User: How can a small protein grip a site that mixes an exposed strand edge, greasy side chains and scattered charges? My target is a SAM-dependent methyltransferase from the Microgenomates group.

Target: MKYPQWKGLTRCCVCGGKRFIQKNILWKELIQDWELSDDEVIAMNQQQGYTCTTCRSNLRSINLAAALMHEGGVSWAQLKHETFDHFCRFSSFAQTTSLLEINSVYTLTSRLKHCIHHTLASYPKYDMQHLLLPSHTYDIVVHADTLEHLPKKEKGLKECYRVLKKGGALLCTIPIVLTKLTRSRIGMKPSYHGKSFIRKHDYLVYTEFGADFWTYFLDAGFSRIELFTISGPNSLVIIARK

Starting minibinder: MDDSNVSVLRGIIPFKREDAIDFLQSLFNWPPFDDDDDGLVIIILKKSDDPDEIEVEVRIEADKE

Co-folded model of the target and the binder:
């Protein structure tokens, strides 16, 4: 049960910022419900709590931006100088790619709105389990922190698959504990990834994803799963190719 | 590639879902993928003809400096 040692980032690829803070985003009841070890708590706080002070992107969002830029032809060497801010305004990807964003991808949403063929489909008007969007339409589907909240994650993944063009890709992030196997919470004590009483149902967790998370994407019909990582595995981006 | 190193490792590896923790840990800890690398690592996973196996490819785009 060992995560690799992690050095942090020197630069945010979203905005070019160079300063980060580590927030504590987990609380006692959530840790107990998820049955997280001390090392797993550190890992989960890094994923969602390690934050650029300039644009406020957390580690999952920063790595999702890097994966999108890389998909758009930005090499690793170029990623050290490029920003998602610039990429979404001026890249060939921004001008040509048909992109579906399901729910907000947090700080990245305001950047993605500059992409010419960007569509945002947010709950409750759009439900990932029943998207009501045409098949074979998008080059890229992107979402964050959505699958764990679906009663029927397999149906959500099949909908992402259906709306993609042949040769298209789903890029997403979810909370993953790599030292566990995936566990369904259906039939267990309700657990939430937020404390808002007004929006409590939006935070209900149906699935705790573990090291076998990628198998659900293959089972949905994707031909190839890529685990995209920068500076260690802890906040990987899932790229599922149709 | 002009600006970075790209390394390709390929294999077909036995896989059962119950072994996923050790499976991914060995892929991320496979030399030269230790914690001092400042680079991009992409692990590629595809179904094999044998349902008890998985095709794996690892790509690295490492910092030359």
């Amino acid at each position: 049960m060992k995560y690799p040692q992690w050095k942090g980032l020197t630069r945010c690829c979203v905005c070019g910022g160079k300063r980060f803070i580590q927030k504590n985003i987990l609380w006692k009841e959530l840790i107990q419900d998820w049955e997280l070890s001390d090392d797993e708590v550190i890992a989960m706080n890094q994923q969602q709590g390690y934050t650029c002070t300039t644009c406020r992107s957390n580690l999952r969002s920063i790595n999702l931006a890097a994966a999108l830029m890389h998909e758009g032809g930005v090499s690793w060497a170029q990623l050290k100088h490029e920003t998602f801010d610039h990429f979404c305004r001026f890249s060939s990807f921004a001008q040509t790619t048909s992109l579906l964003e399901i729910n907000s991808v947090y700080t990245l949403t305001s950047r993605l709105k500059h992409c010419i063929h960007h569509t945002l489909a947010s709950y409750p008007k759009y439900d990932m389990q029943h998207l009501l969007l045409p098949s074979h339409t998008y080059d890229i589907v992107v979402h964050a922190d959505t699958l764990e909240h679906l009663p029927k994650k397999e149906k959500g993944l099949k909908e992402c698959y259906r709306v993609l063009k042949k040769g298209g890709a789903l890029l997403c992030t979810i909370p993953i504990v790599l030292t566990k196997l995936t566990r369904s919470r259906i039939g267990m004590k309700p657990s939430y990834h937020g404390k808002s009483f007004i929006r409590k149902h939006d935070y209900l967790v149906y699935t705790e994803f573990g090291a076998d998370f990628w198998t659900y994407f293959l089972d949905a019909g994707f031909s190839r799963i890529e685990l995209f990582t920068i500076s260690g595995p802890n906040s990987l981006v899932i790229i599922a190719r149709k | 590639m002009d600006d970075s190193n790209v390394s390709v490792l390929r294999g077909i590896i036995p896989f059962k879902r119950e072994d996923a923790i050790d499976f991914l840990q060995s892929l991320f800890n496979w030399p030269p993928f230790d914690d001092d690398d400042d680079g991009l690592v992409i692990i590629i996973l595809k179904k094999s003809d044998d349902p008890d196996e998985i095709e794996v490819e690892v790509r690295i785009e490492a910092d030359k400096e």

Reply: It has to satisfy backbone hydrogen bonds while covering hydrophobic surface and accommodating those charges. This binder pairs its second strand with target Ile225 to Ser231 and lays its helix against target Trp214. All structures and outcomes here are computed predictions, not measurements. Swaps are always in the binder, and each mutant is compared with the parent sequence, the best design so far.

User: Is binding up, down or flat with asparagine in place of Arg17, glutamine in place of Ile21 and threonine in place of Leu40?

Reply: Arg17 forms salt bridges with target Asp212 and Asp219, Ile21 covers the target's Thr179 loop, and Leu40 meets its His70, Trp76 and Phe228. Predicted binding is sharply down. Asn17 holds nothing, Gln21 covers less, and Thr40 trades target His70 for Ile230. Lost charge pairing and packing probably both contribute.

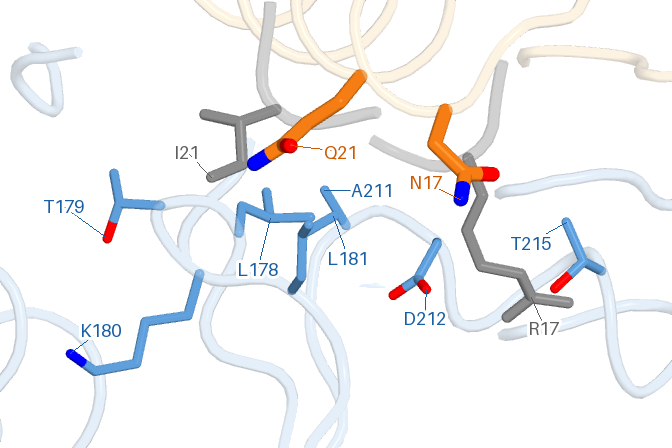
Swaps to Gln21 and Asn17 near target Leu181 and Asp212, with old side chains gray, new ones orange and target residues blue. Throughout, dashed lines are the polar contacts of just the one model drawn; some don't hold up in repeat predictions, and the text doesn't count them.

User: How does a mutant look with glutamine in place of Glu18, tyrosine in place of Arg59 and phenylalanine in place of Glu61?

Reply: Glu18 grazes target Leu181, Arg59 sits near target Arg224, and Glu61 hydrogen-bonds to target His70 and Trp76. It looks unremarkable, with predicted binding unchanged. Phe61 keeps Trp76 but loses His70, perhaps offsetting relief from the arginines' repulsion.

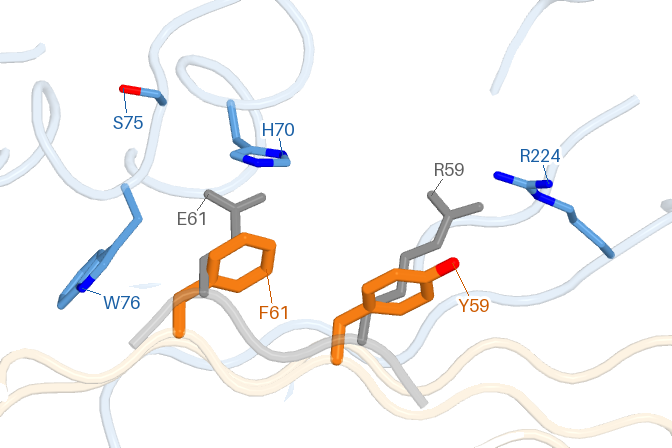
Swaps to Phe61 and Tyr59 near target His70, Trp76 and Arg224.

User: Does the target get a stronger partner with leucine in place of Phe23, isoleucine in place of Phe28 and threonine in place of Ile44?

Reply: The originals touch target Trp214, Thr229 with Pro233, and Arg224 with Glu226, respectively. No, the prediction is an equivalent partner. Leu23 only skims Trp214, but Ile28 keeps Pro233 and Thr44 both neighbors, which apparently suffices.

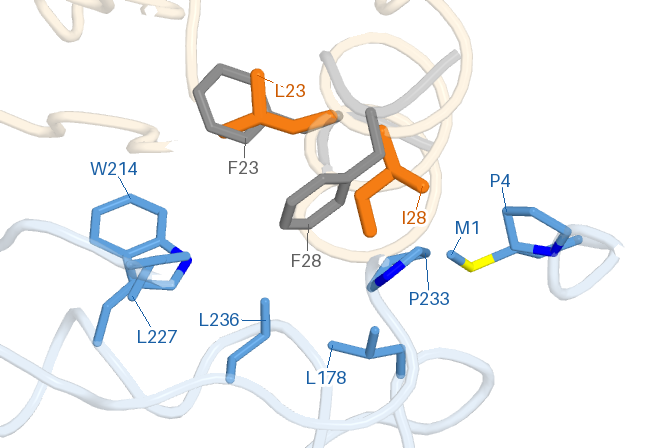
Swaps to Ile28 and Leu23 near target Pro233 and Trp214.

User: Is the complex strengthened or weakened by methionine in place of Phe28, aspartate in place of Val41 and valine in place of Ile42?

Reply: Phe28 meets target Thr229 and Pro233, Val41 pairs with Thr229, and Ile42 touches target Glu226 and Phe228. Neither, by prediction. Met28 reaches target Leu178, Val42 loses Phe228, and Asp41 stays paired, probably because that bonding uses its backbone.

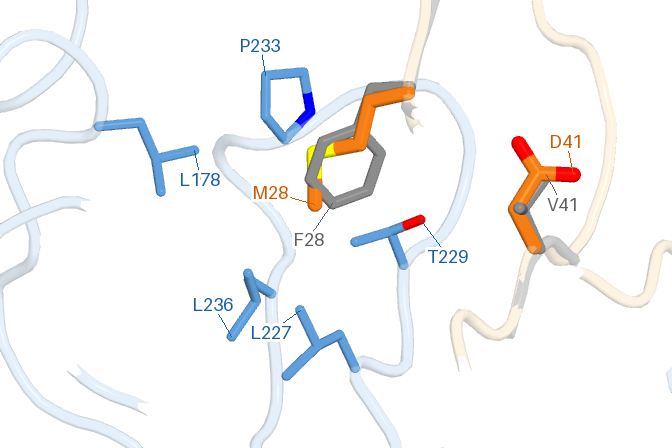
Swaps to Met28 and Asp41 near target Leu178, Thr229 and Pro233.

User: Up, down or flat with tyrosine in place of Phe33, isoleucine in place of Gly39 and glutamine in place of Leu40?

Reply: Phe33 has no stable contact, Gly39 pairs with target Ser231, and Leu40 meets target His70, Trp76 and Phe228. Predicted binding is up, making this the parent sequence. Gln40 lies against target Trp76, Phe228 and Ile230, Ile39 brushes that area, and Tyr33 stays free. Binder Asp38 also reaches Trp76. Better coverage there may help, though no swap is isolated.

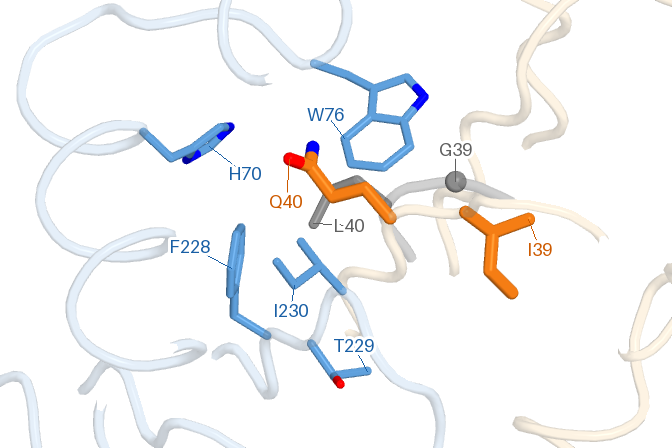
Swaps to Gln40 and Ile39 near target Trp76, Phe228 and Ile230.

User: How does binding look with alanine in place of Ser4, leucine in place of Glu18 and glutamate in place of Asp35?

Reply: Ser4 and Glu18 graze target Trp76 and Leu181, while Asp35 rests on target Gln5. Modelled binding is unchanged. All three replacements make only glancing contact, suggesting these positions contribute little.

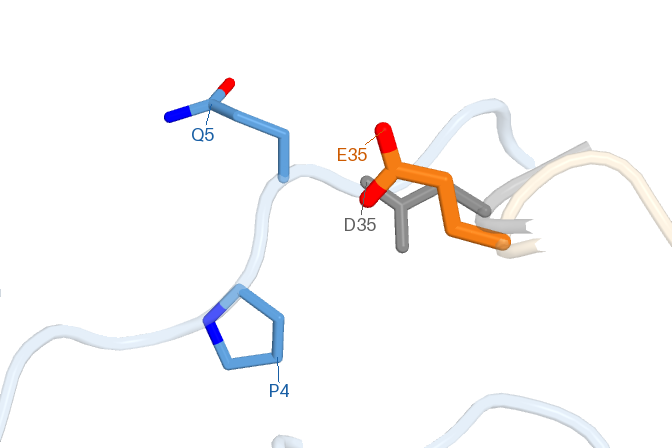
The swap to Glu35 near target Pro4 and Gln5.

User: Is the binder a stronger partner with arginine in place of Val41, lysine in place of Glu61 and aspartate in place of Ala62?

Reply: Val41 pairs with target Thr229, Glu61 leans on target Trp76, and Ala62 skims it. No, a weaker one is predicted. Arg41 stays paired, but Lys61 approaches target Lys80, whose salt bridge to binder Asp63 disappears. Repulsion is a plausible contributor.

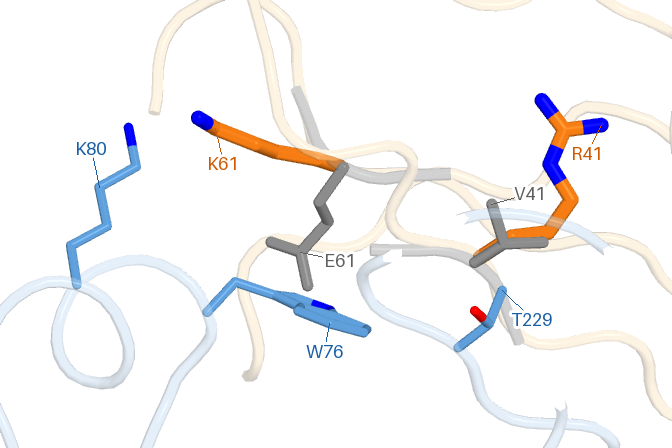
Swaps to Arg41 and Lys61 near target Thr229, Trp76 and Lys80.

User: Do proline in place of Ile42, valine in place of Ile43 and arginine in place of Leu45 strengthen or weaken the complex?

Reply: Ile42 covers target His70, Glu226 and Phe228, Ile43 pairs with target Leu227, and Leu45 nestles against target Trp214 and Leu227. They greatly weaken the modelled complex. The binder shifts, with Pro42 pairing to Leu227, Val43 meeting target Arg224 and Glu226, and Arg45 facing Arg224's like charge. Proline lacks a backbone hydrogen donor and arginine resists burial, so either could upset the strand.

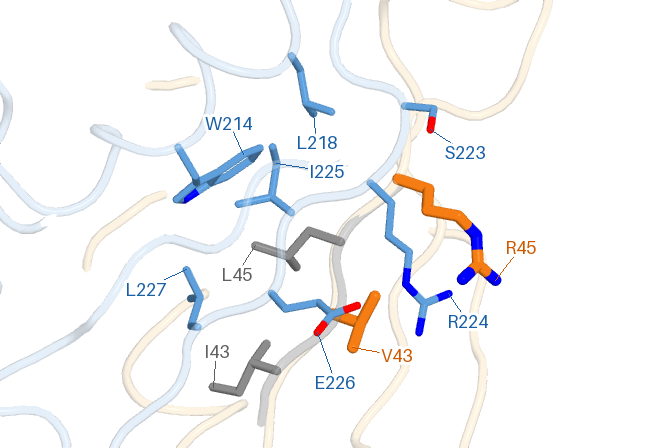
Swaps to Arg45 and Val43 near target Trp214, Arg224 and Leu227.

User: Up, down or flat with glutamine in place of Asp2, methionine in place of Ile39 and serine in place of Ala62?

Reply: Asp2 brushes target Ala77, and the others skim the surface around target Trp76. The prediction is flat. Gln2 loses touch while Met39 and Ser62 remain marginal, so little seems at stake.

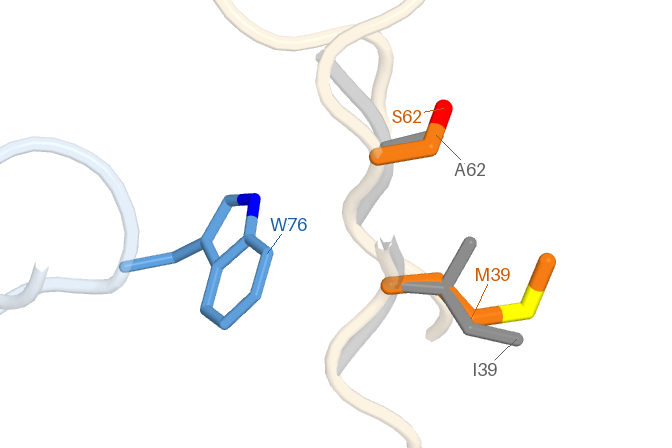
Swaps to Met39 and Ser62 near target Trp76.

User: How do glutamate in place of Ala20, serine in place of Ile42 and arginine in place of Ala62 look?

Reply: Ala20 fits against target Ala211 and Asp212, Ile42 covers target His70, Glu226 and Phe228, and Ala62 grazes target Trp76. Poor; predicted binding deteriorates greatly. Glu20 confronts Asp212, Ser42 keeps only Glu226, with a hydrogen bond, and Arg62 stays peripheral. Repulsion and lost hydrophobic cover probably outweigh that bond.

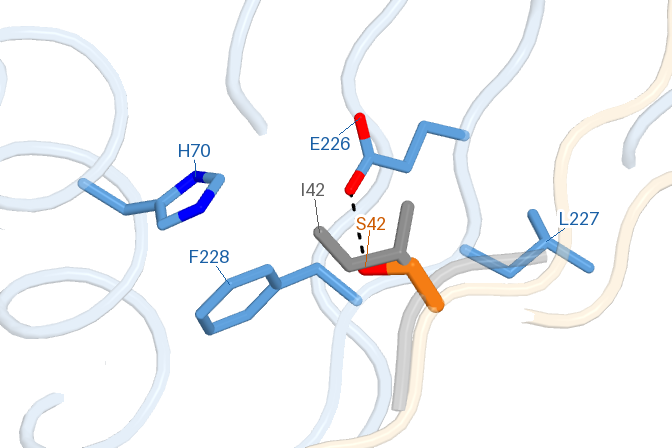
The swap to Ser42 near target His70, Glu226 and Phe228.

User: Do glutamine in place of Glu18, leucine in place of Phe23 and tyrosine in place of Leu45 make a stronger partner?

Reply: Glu18 skims target Leu181, while Phe23 and Leu45 both meet target Trp214. No, a far weaker one is predicted. Leu23 loosens, yet Tyr45 keeps leucine's contacts, so contacts alone don't explain it. The other two swaps are tolerated in earlier mutants, hinting that tyrosine fits badly.

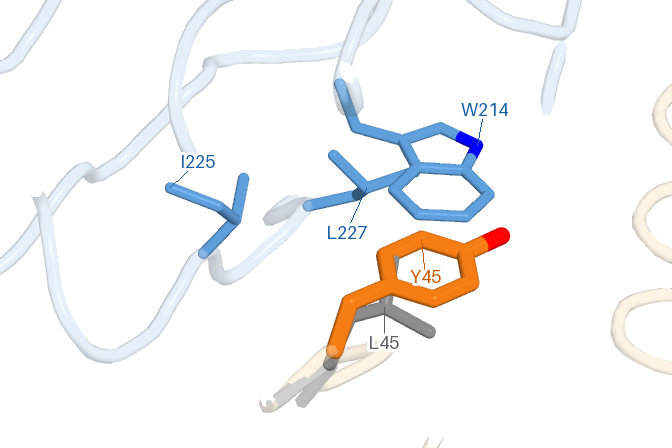
The swap to Tyr45 near target Trp214, Ile225 and Leu227.

User: Does the complex strengthen or weaken with glutamate in place of Asp2, leucine in place of Glu18 and glutamine in place of Glu61?

Reply: The first two graze target Ala77 and Leu181, and Glu61 rests on target Trp76. It is predicted to do neither. Glu2 and Leu18 stay marginal and Gln61 keeps Trp76, suggesting that negative charge is dispensable at 61.

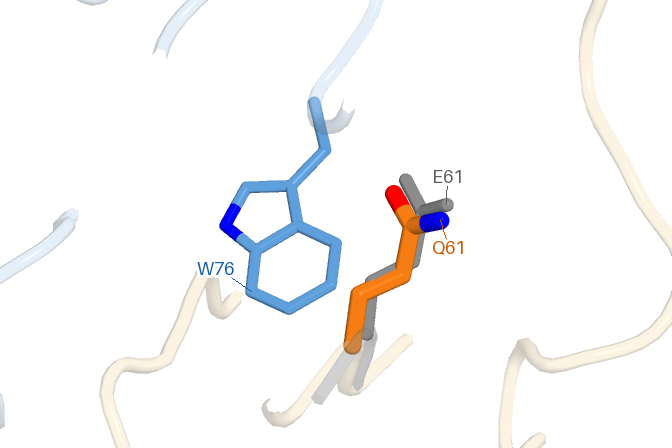
The swap to Gln61 beside target Trp76.

User: Up, down or flat with methionine in place of Leu24, arginine in place of Val41 and methionine in place of Ile43?

Reply: Leu24 touches target Ala211 and Trp214, while Val41 and Ile43 pair with target Thr229 and Leu227. Computed binding is far down. Both methionines keep those contacts, Met24 adding target Phe213, but Arg41 detaches and binder Gln40 loses target Phe228 and Ile230. That end of the strand may be peeling away.

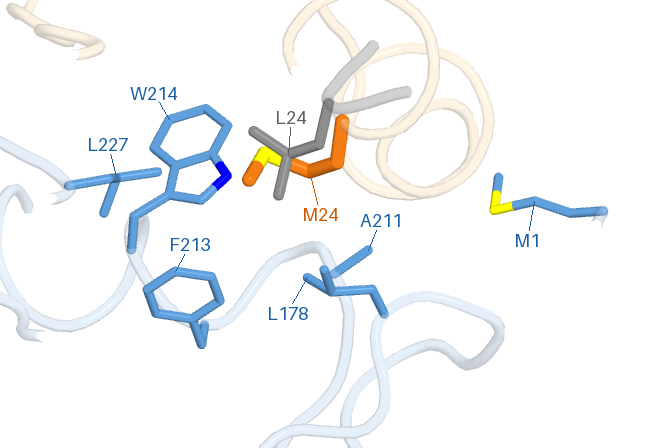
The swap to Met24 near target Ala211, Phe213 and Trp214.

User: How do valine in place of Ile21, serine in place of Asp36 and methionine in place of Ile39 look?

Reply: Ile21 covers target Thr179 to Leu181 and Ala211, while the others brush target Lys7 and the Trp76 area. Unremarkable, with no change expected in binding. Ser36 lets go and Met39 stays marginal. Val21 loses only Leu181, apparently keeping enough hydrophobic contact.

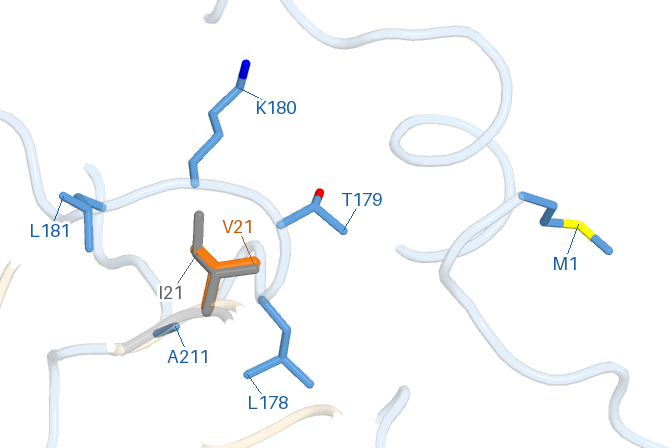
The swap to Val21 near target Thr179, Lys180, Leu181 and Ala211.

User: Does the target gain a stronger partner from valine in place of Phe28, phenylalanine in place of Asn29 and threonine in place of Ile44?

Reply: Phe28 touches target Pro233 and Leu236, Asn29 holds nothing, and Ile44 meets target Arg224 and Glu226. Yes, a stronger partner is predicted, and it becomes the parent sequence. Val28 keeps both contacts, Thr44 keeps Glu226, and Phe29 reaches target Lys2, Tyr3, Pro4, Leu178 and Pro233. Binder Tyr33 also settles against Pro4. Aromatic cover of this largely nonpolar patch is the likeliest reason, though the swaps come together.

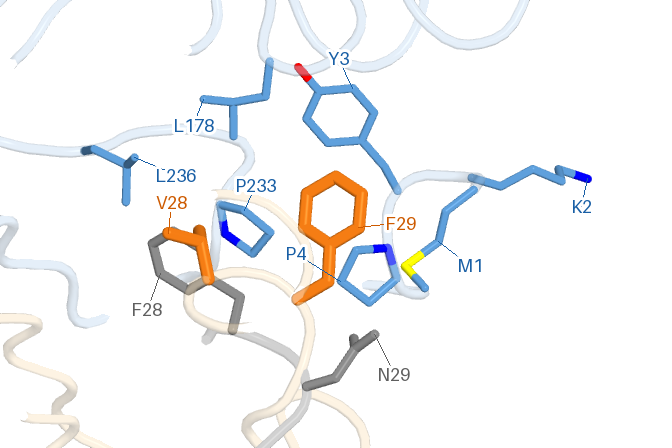
Swaps to Phe29 and Val28 near target Tyr3, Pro4 and Pro233, with the old binder laid onto the new pose.

User: Do isoleucine in place of Leu24, glycine in place of Asp38 and valine in place of Leu45 strengthen or weaken the complex?

Reply: Both leucines touch target Trp214, and Asp38 forms a salt bridge with target Lys7. They weaken the modelled complex. Ile24 leaves Trp214 for target Leu178, Val45 loses target Leu227, and Gly38 trades the bridge for a backbone bond to target Gly8. Poorer packing and lost charge pairing may both matter.

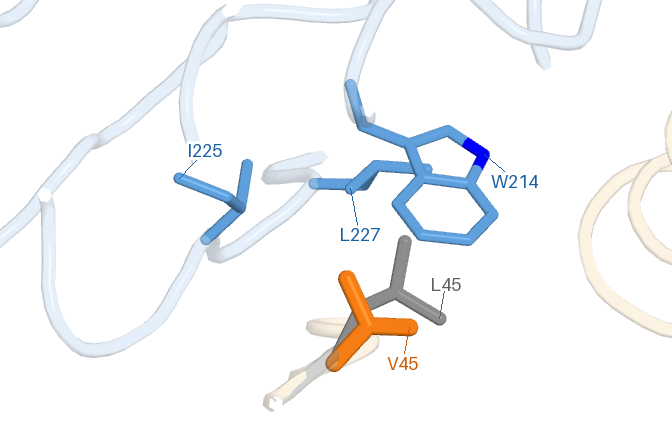
The swap to Val45 near target Trp214, Ile225 and Leu227.

User: Up, down or flat with tyrosine in place of Arg17, isoleucine in place of Glu18 and threonine in place of Asp63?

Reply: Arg17 lies against target Asp212, Glu18 grazes target Leu181, and Asp63 bridges to target Lys80. Predicted binding is steeply down. Tyr17 moves onto target Trp214 and Thr215, which binder Phe15 vacates, Ile18 is free, and Thr63 bonds to target Trp76 but loses the bridge. Removing two complementary charges probably hurts.

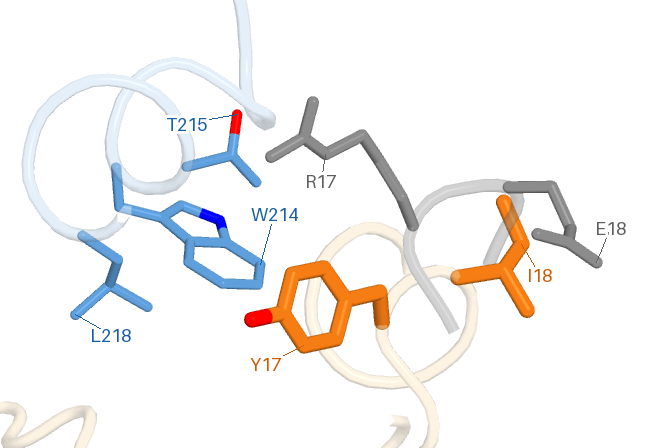
Swaps to Tyr17 and Ile18 with target Trp214, Thr215 and Leu218, the old binder laid onto the new pose.

User: How do isoleucine in place of Gly11, valine in place of Ala20 and valine in place of Leu45 look?

Reply: Gly11 has no lasting contact, Ala20 meets target Ala211 and Asp212, and Leu45 meets target Trp214 and Leu227. Poor; computed binding deteriorates greatly. Ile11 stays free, Val20 moves to Trp214, Val45 loses Leu227, and binder Arg17 leaves Asp212. Extra bulk at 20 may displace the helix.

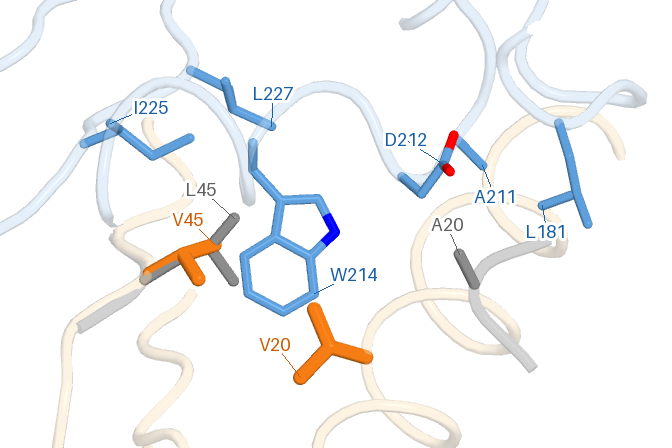
Swaps to Val45 and Val20 near target Ala211, Asp212, Trp214 and Leu227.

User: Which design is best overall, and what does this target want?

Reply: The best predicted binder carries Val28, Phe29, Tyr33, Ile39, Gln40 and Thr44: MDDSNVSVLRGIIPFKREDAIDFLQSLVFWPPYDDDDDIQVIITLKKSDDPDEIEVEVRIEADKE

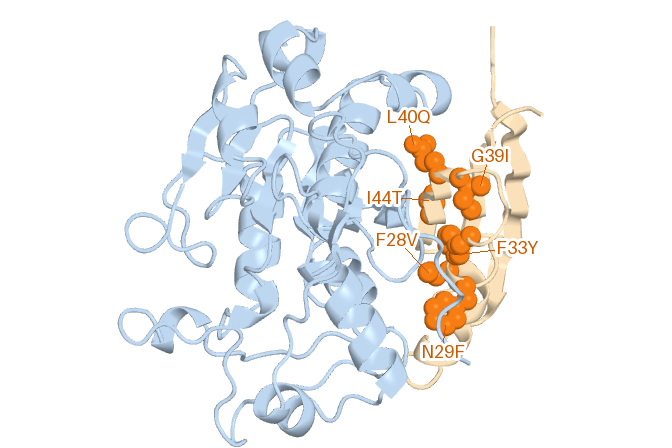
The whole final complex, with the target pale blue, the binder pale orange and side chains that differ from the start as orange spheres.

Because the swaps come in groups, preferences at single positions are inferences. The predictions favor a binder strand paired through residues 41, 43 and 45, with a hydrophobic side chain at 42 and leucine at 45. Around the helix, they favor Arg17 beside target Asp212, a small Ala20, an aliphatic residue at 21, Leu24 against target Trp214, and aromatic rings at 29 and 33 over target Pro4 and Pro233. Binder Asp38 and Asp63 complement target Lys7 and Lys80, while binder positions 2, 28 and 44 tolerate variety.

The predictions disfavor mutants with proline or serine at 42, arginine at 41, more bulk at 20, or arginine, tyrosine or valine at 45. They also argue against placing like charges beside target Asp212 or Lys80.